A surface that mixes opposite charges with exposed hydrocarbon poses a double problem for a binder, which must cover the nonpolar patches without leaving charged groups stripped of both water and partners. The helices and adjoining loop at this site on DarP, a dual-action ribosomal maturation protein from Gammaproteobacteria, form such a surface. The structures and binding effects described here may be plausible, but all are computed and none is measured.

The target sequence is: MSQNDNFHQDDNEFDEDRVSKSQRKREMDHLQTLGARLPELNKEQLAKVPLGDMLRQAVEEAQRLKPRSEATRRQMQYIGRLMQAEDADAIQTAIERFEAGKQAHLQIFHKLELWRDRLILGDNSDLQAYLNDDPEADIQHLRQLLRNAKKEASLNKPPVAARKLFKYLRERAEDRL

The starting binder, a 68-residue miniprotein with two helices, is: SLEELRELAELAVSRVEEAARRKRELAEIEDPEELLEQIKLLTYVYWAKMGDIVEEAEEVVEEEEEEQ

Predicted starting complex, target first:
């Protein structure tokens, strides 16, 4: 902790051996955690991860075993041991690429969800804010969807117009990529 | 990445600001029938959010299956 040095500097010189032991433990825990993620990958993802032959076979076997079984527990321990001979940084990099793609999709959905909800809950100033962000959007279509959503809400009906609005916003986001 | 963190922070700030505005608007409603309509609108949005969660999960599963 180099930035907040209130009371943090007192043991740095003697921490080298403690840091080394702690780092080795974190590395072993990291290897076990990383190895445990491999059977969760689908076939295409697993093919892209740089695994040695033994580890790849062990992971594929783990995917065939009954979840929560003793055989699975033993196989996961075996995978953890095999991870010691692998390039853990390359494996983590491959997995992080898959997760970055999932996170990007979630961010897009969350942004579109916020706009849909803001438009439904809000007034004309909120609609104008959206149009400033997307000037080519069909204003009349948006107004129709919003009127329908407010009518559905007033009548306690299923949110059909809200789903259509979300679909429209998603189509607009895709066209603007 | 730093850009992703900045975007997440901006999103979080926008959510907080929207929530604060909504709270003030609800607190200013004196007409019980108008308040009831606002509650219905929030319930409708909640209903739509629950559908979003299911749709989001289904799209991730479908993309993984198509890649196989």
């Amino acid at each position: 902790m180099s930035q907040n040095d209130n009371f943090h500097q007192d043991d740095n010189e003697f921490d080298e051996d403690r840091v080394s032991k702690s780092q080795r433990k974190r590395e072993m825990d990291h290897l076990q955690t990383l190895g445990a993620r491999l059977p969760e990958l689908n076939k295409e993802q697993l093919a892209k991860v740089p695994l040695g032959d033994m580890l790849r076979q062990a992971v594929e076997e783990a995917q065939r075993l009954k979840p929560r079984s003793e055989a699975t527990r033993r196989q996961m321990q075996y995978i953890g041991r095999l991870m010691q001979a692998e390039d853990a940084d390359a494996i983590q990099t491959a997995i992080e690429r898959f997760e970055a793609g999932k996170q990007a999709h979630l961010q897009i959905f969350h942004k579109l969800e916020l706009w849909r909800d803001r438009l439904i809950l809000g007034d004309n100033s909120d609609l104008q804010a959206y149009l400033n962000d997307d000037p080519e959007a069909d204003i009349q279509h948006l107004r129709q969807l919003l009127r329908n959503a407010k009518k559905e809400a007033s009548l306690n009906k299923p949110p059909v117009a809200a789903r259509k609005l979300f679909k429209y916003l998603r189509e607009r986001a895709e066209d603007r990529l | 990445s730093l850009e992703e963190l900045r975007e997440l922070a901006e999103l979080a700030v926008s959510r907080v600001e929207e929530a604060a505005r909504r709270k003030r608007e609800l607190a200013e409603i004196e007409d019980p029938e108008e308040l009831l309509e606002q509650i219905k609108l929030l319930t409708y949005v909640y209903w739509a959010k629950m559908g979003d969660i299911v749709e989001e999960a289904e799209e991730v599963v479908e993309e993984e299956e198509e890649e196989q």

Its second helix supplies most of the contacts, with Tyr44, Val45 and Trp47 packing against the target and Lys49, Asp52 and Glu59 forming salt bridges. A script chooses the edits, which always alter the binder. Each design is built on, and compared with, the best so far, called the template.

With p.Leu36Val, the modelled interface improves greatly. Neither leucine nor valine at this position in the second helix holds a steady contact with the target, but the pose shifts. Binder Glu7 gains a salt bridge to target Lys102 and binder Ser1 meets target Asn42, while binder residues 37, 41 and 42 lose contacts. The smaller, β-branched side chain may act indirectly, through the way the binder sits, although the contacts do not explain the size of the gain. This design becomes the template.

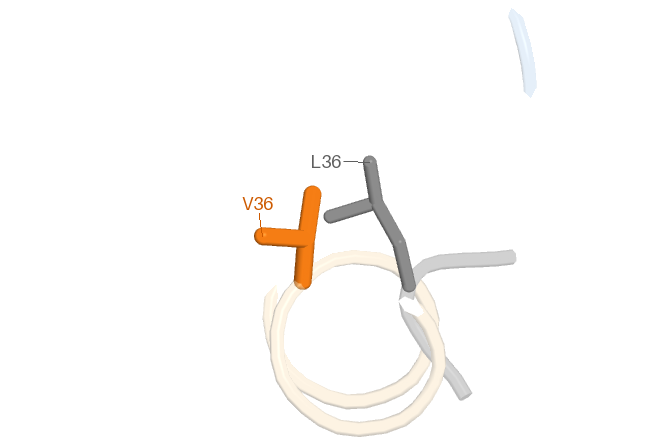
The site of p.Leu36Val, with no target residue near enough to draw; close-ups show old side chains in gray, new ones in orange and target residues in blue. These views use one predicted model apiece and draw its polar contacts as dashes; the discussion ignores those that don't recur across predictions.

The design p.Val45Leu + p.Glu55Asp is a better predicted binder. In the template, Val45 reaches only target Leu121, whereas the longer leucine also packs against target Asp117 and Ile120, plausibly covering this partly nonpolar patch more fully. Asp55 preserves the glutamate's salt bridges to target Arg163 and Lys167, and binder Glu59 gains one to target Arg170. The contributions of the two edits cannot be separated, and both are carried forward.

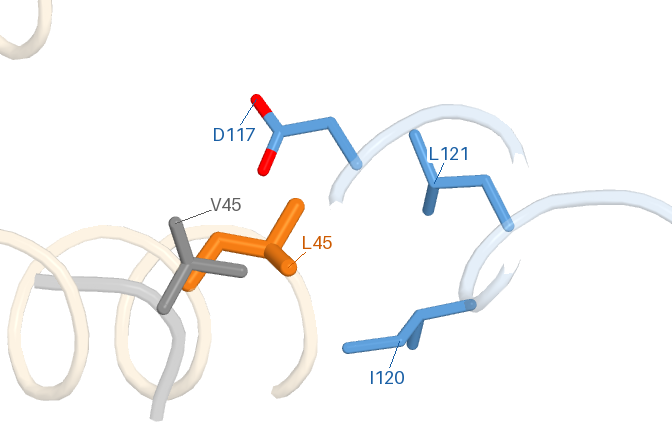
The p.Val45Leu edit beside target Asp117, Ile120 and Leu121.

Predicted binding is much weaker for p.Arg15Lys + p.Tyr44Gly + p.Glu67Ser, which yields no reliable pose. In the template, binder Tyr44 lies against target Ala149, Glu152, Ala153, Pro159 and Ala162, hydrogen bonding to Glu152 and to the backbone of Ala149 and Ala162. Glycine offers none of this and also tends to destabilize helices. It is the likeliest cause, though Arg15, which engages target His110 and Glu113, changes too.

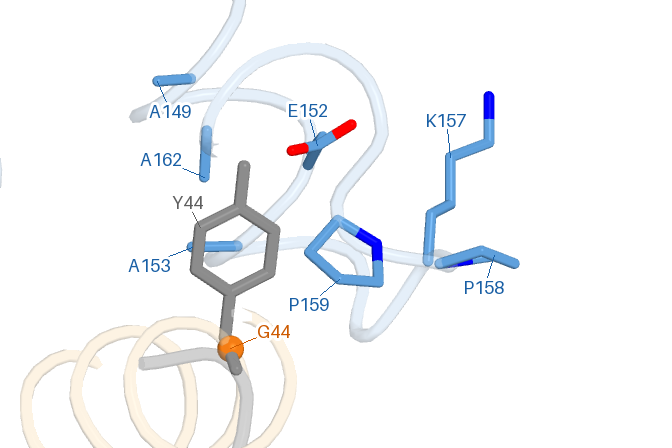
The p.Tyr44Gly edit among target Ala149, Glu152, Ala153, Lys157, Pro158, Pro159 and Ala162.

For p.Glu3Ser + p.Tyr44Phe, the score is essentially unchanged. Phenylalanine gives up the tyrosine's hydrogen bonds but still packs against target Glu152, Ala153, Pro159 and Ala162, suggesting that the ring matters more than the hydroxyl. Ser3 loses a salt bridge to target Lys102 while escaping the like charges of target Glu40 and Glu99, so compensating effects are possible. The template is retained.

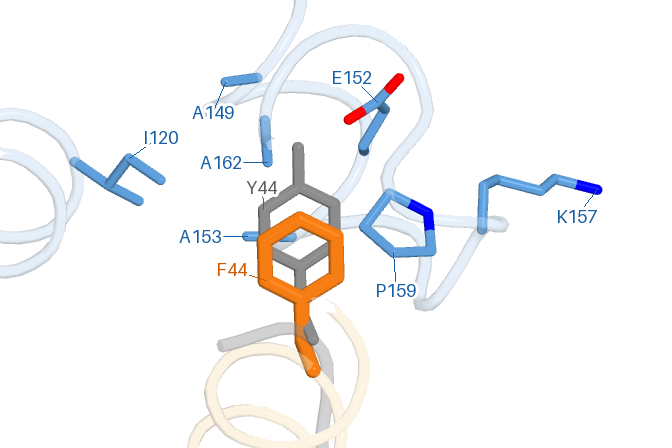
The p.Tyr44Phe edit with target Ile120, Ala149, Glu152, Ala153, Lys157, Pro159 and Ala162.

The edit p.Glu66Ala leaves predicted binding about the same. Near the binder's C-terminus, neither side chain makes lasting contact with the target, so removing the charge presumably costs and gains little. The edit is not kept.

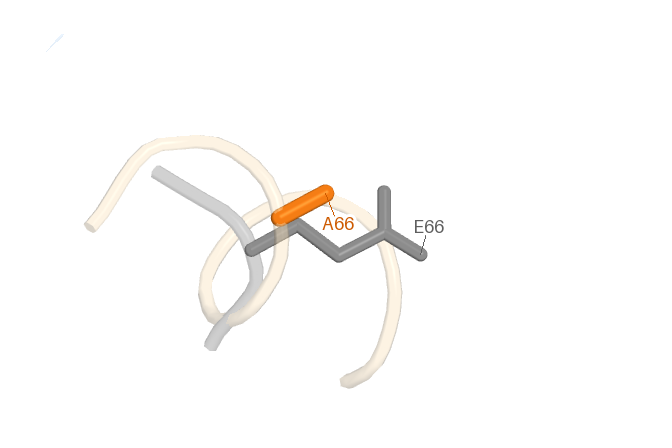
The site of p.Glu66Ala, with no target residue close enough to be drawn.

Under p.Arg15Lys + p.Lys40Arg + p.Glu59Phe, the modelled interface deteriorates sharply. Lys15 keeps the salt bridge to target Glu113 but lacks the arginine's hydrogen bond to target His110. Binder Arg40 rests against target Ser154 and Asn156 without the lysine's hydrogen bond to the Ser154 backbone, and Phe59 abandons target Arg170. Binder Tyr44 and Leu45 also lose some contact. The losses may be cumulative, and they show that conserving a charge need not conserve its hydrogen bonds.

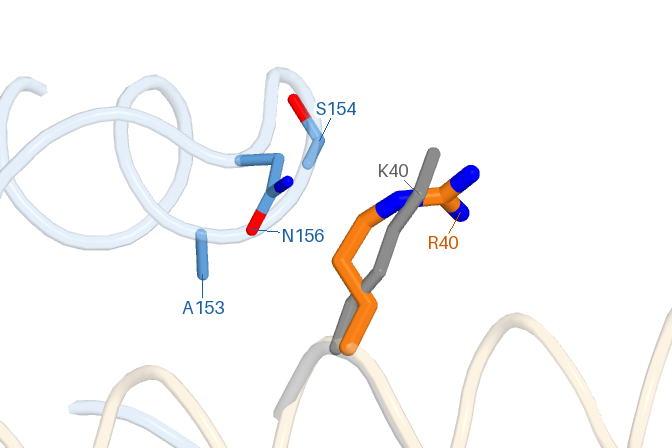
The p.Lys40Arg edit near target Ala153, Ser154 and Asn156.

The combination p.Arg15Gln + p.Glu56Gln is expected to be a far weaker binder. Shorter and neutral, Gln15 holds neither His110 nor Glu113 of the target. Gln56 exchanges a salt bridge with target Arg170 for a hydrogen bond, and loses target His105 while gaining packing on target Phe109. Every design so far that replaces Arg15 fares badly, which suggests a role in anchoring the first helix, although none replaces it alone.

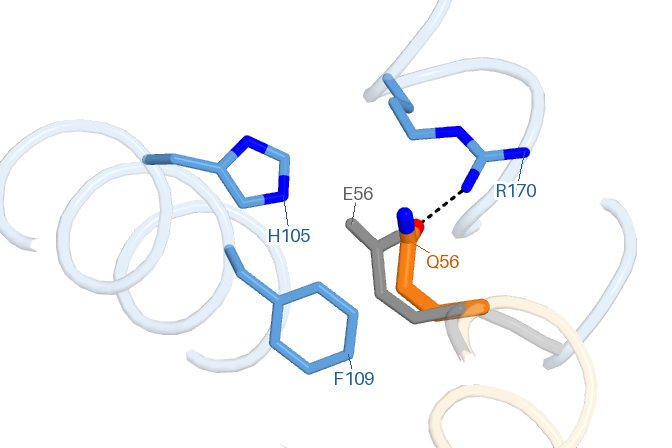
The p.Glu56Gln edit with target His105, Phe109 and Arg170.

By the score, p.Arg6Tyr + p.Asp55Pro + p.Glu67Asn is markedly inferior. Position 6 has no steady target contact before or after, and Asn67 merely removes a like charge near target Glu44. Pro55, however, forfeits the salt bridges to target Arg163 and Lys167, and places a residue without an amide hydrogen inside the second helix. The pose shifts, consistent with a loss of both charge pairing and helical regularity.

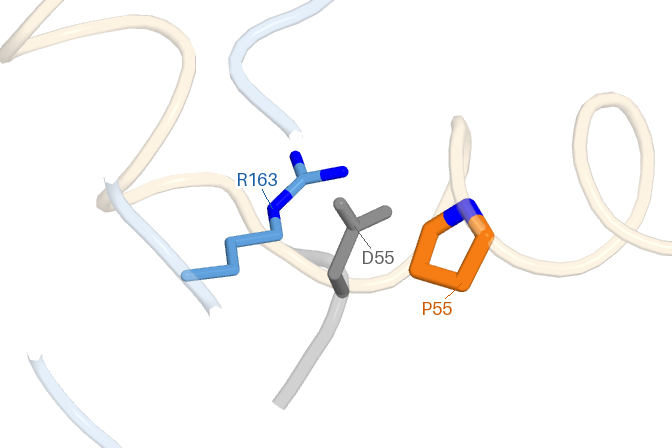
The p.Asp55Pro edit near target Arg163, with the old binder laid onto the new pose.

The pair p.Ser1Lys + p.Leu11Asp gives a much poorer predicted binder. The N-terminal serine only grazes target Asn42, and its replacement packs against target Glu40. Leu11, in the first helix, lies on target Phe109, whereas aspartate loses that contact and just brushes target His110. A carboxylate is costly to desolvate and suits an aromatic face poorly, making this edit the more probable cause.

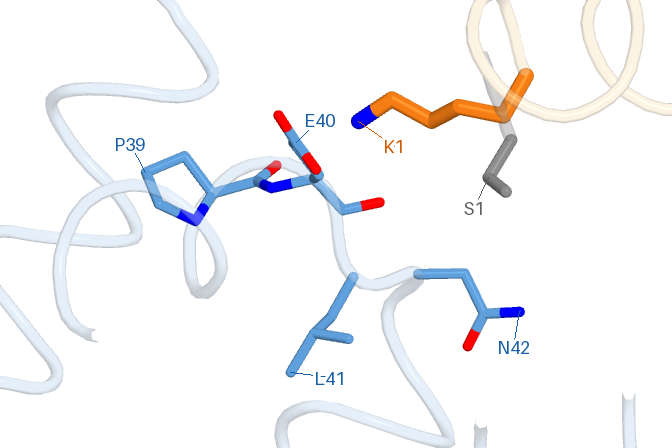
The p.Ser1Lys edit beside target Pro39, Glu40, Leu41 and Asn42.

With p.Leu11His + p.Asp52Pro + p.Glu67Asp, predicted binding is far weaker, and no dependable pose emerges. The template's Asp52 pairs with target Arg116 and packs against target Phe166, despite the nearby negative charge of target Glu113. Proline removes the carboxylate and probably distorts the main binding helix, while histidine is a more polar partner than leucine for target Phe109. Either could account for the outcome.

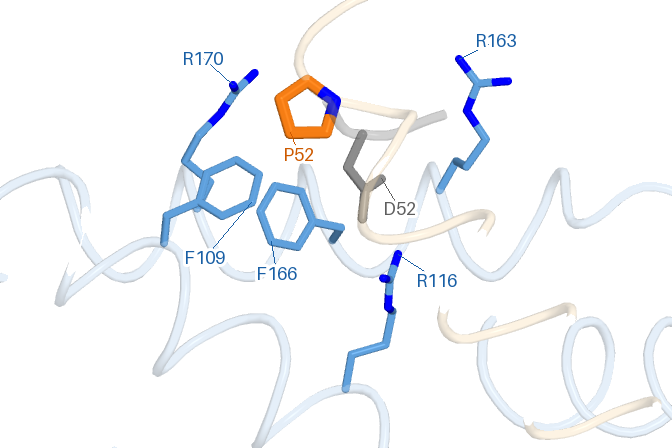
The p.Asp52Pro edit with target Phe109, Arg116, Arg163, Phe166 and Arg170, the variant laid onto the template's pose.

The modelled interface is little changed by p.Glu59Ile + p.Glu67Gln. Ile59 keeps only a glancing contact with target Arg170 in place of a salt bridge. Gln67 skims target Lys43 and Glu44, no longer sharing the latter's charge. Either the bridge is worth little or relief of repulsion offsets it, so its loss alone seems unlikely to explain the earlier design containing Phe59. The template stays.

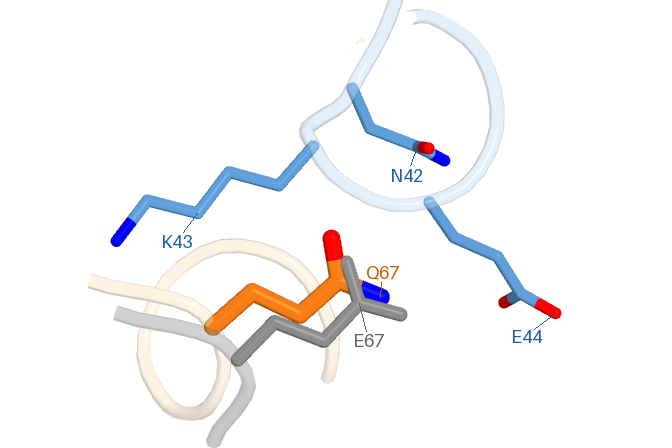
The p.Glu67Gln edit near target Asn42, Lys43 and Glu44.

The design p.Arg22Trp + p.Leu45Arg is greatly inferior by the score. Arg22 makes only marginal contact with target Asp117 and Leu121, and tryptophan makes none that persists. Arg45 gains a salt bridge to target Asp117 and still touches Leu121, but loses Ile120. The new ion pair may not repay the cost of putting a charge against these aliphatic side chains, though the tryptophan could also contribute.

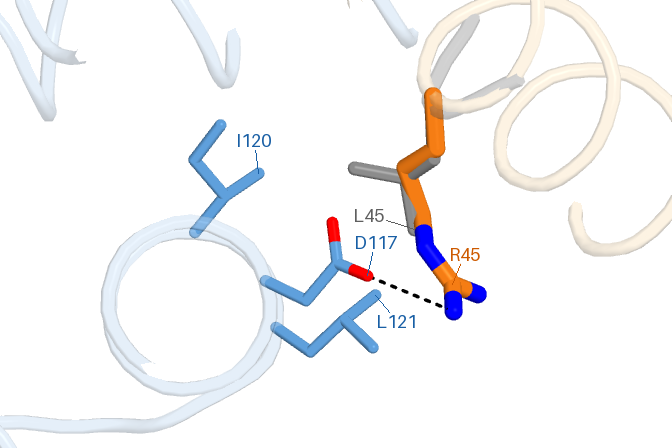
The p.Leu45Arg edit against target Asp117, Ile120 and Leu121.

Predicted binding is weaker with p.Gly51Val + p.Asp55Glu. Glu55 maintains the salt bridges to target Arg163 and Lys167. The backbone of Gly51 hydrogen bonds to that same arginine, whereas valine only packs against it, and binder Tyr44 loses its bond to the backbone of target Ala149. A branched side chain may obstruct a close approach here, but the edits also undo the earlier shortening at position 55, so the cause remains uncertain.

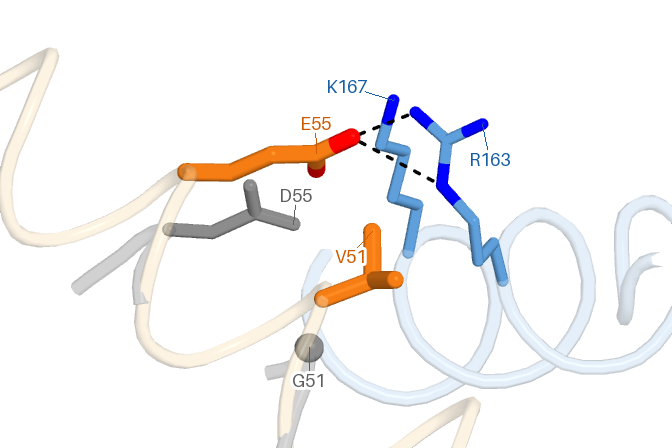
The p.Gly51Val and p.Asp55Glu edits with target Arg163 and Lys167.

For p.Glu3Tyr + p.Ala48Glu + p.Glu67Asp, the modelled interface deteriorates severely, leaving no trustworthy pose. Binder Ala48 packs against target Pro159, where a larger, charged side chain would plausibly be crowded and poorly solvated. Positions 3 and 67 have accepted other residues without net change, which directs suspicion to Glu48, although a bulky Tyr3 near target Glu40 and Lys102 cannot be excluded.

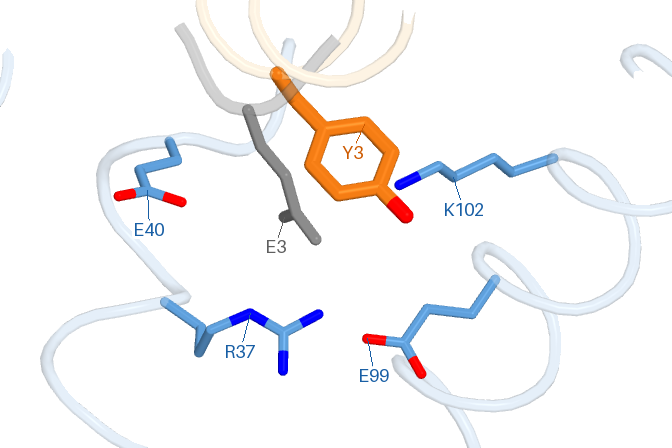
The p.Glu3Tyr edit with target Arg37, Glu40, Glu99 and Lys102.

The combination p.Glu37Lys + p.Met50Leu + p.Glu56Leu is expected to be a stronger binder. Positions 37 and 50 lack steady target contacts with either residue. Leu56 surrenders a hydrogen bond to target His105 and a salt bridge to target Arg170, and packs on target Phe109 instead. Leucine may cover that ring more favorably than a polar residue, though the other edits could help indirectly. Since Gln56 likewise loses the bridge, this result strengthens the case that Arg15 explains that earlier decline. All three edits are kept.

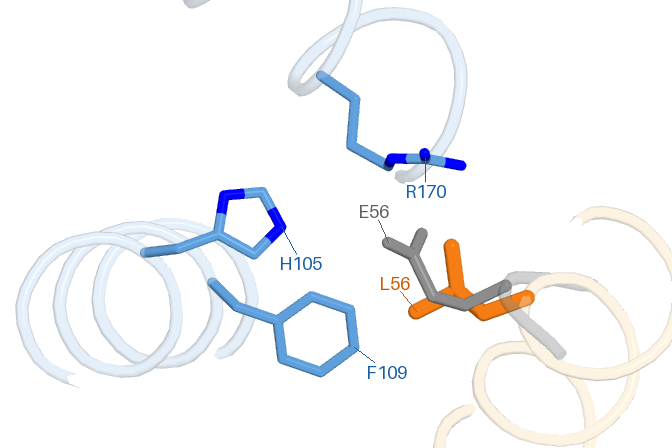
The p.Glu56Leu edit beside target His105, Phe109 and Arg170.

This design is the best overall, a far better predicted binder than the start, with a confidently modelled interface. It carries p.Leu36Val + p.Glu37Lys + p.Val45Leu + p.Met50Leu + p.Glu55Asp + p.Glu56Leu.

Its sequence is: SLEELRELAELAVSRVEEAARRKRELAEIEDPEELVKQIKLLTYLYWAKLGDIVDLAEEVVEEEEEEQ

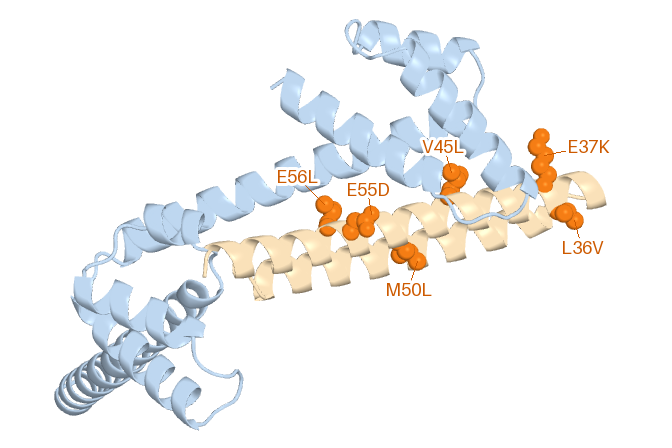
The whole final complex, with the target in pale blue, the binder in pale orange and side chains that differ from the start as orange spheres.

The predictions favor a nonpolar core on the binder's second helix: an aromatic ring at 44 against target Ala153, Pro159 and Ala162, leucine at 45 over target Ile120 and Leu121, and small residues at 48 and 51. Trp47 covers the target loop from Lys157 to Pro159, though it is never varied. Leucines at 11 and 56 suit target Phe109, and valine is preferred at 36, away from direct contact.

Around this core, the models favor matched charges: binder Arg15 with target Glu113, binder Lys49 (also never varied) with target Asp117, binder Asp52 with target Arg116, and an acid at 55 with target Arg163 and Lys167. The bridge from position 59 appears more negotiable. Although most evidence comes from combined edits, the predictions argue against replacing Arg15, removing the ring at 44, introducing charges at 11, 45 or 48, enlarging Gly51, and placing proline within the binding helix.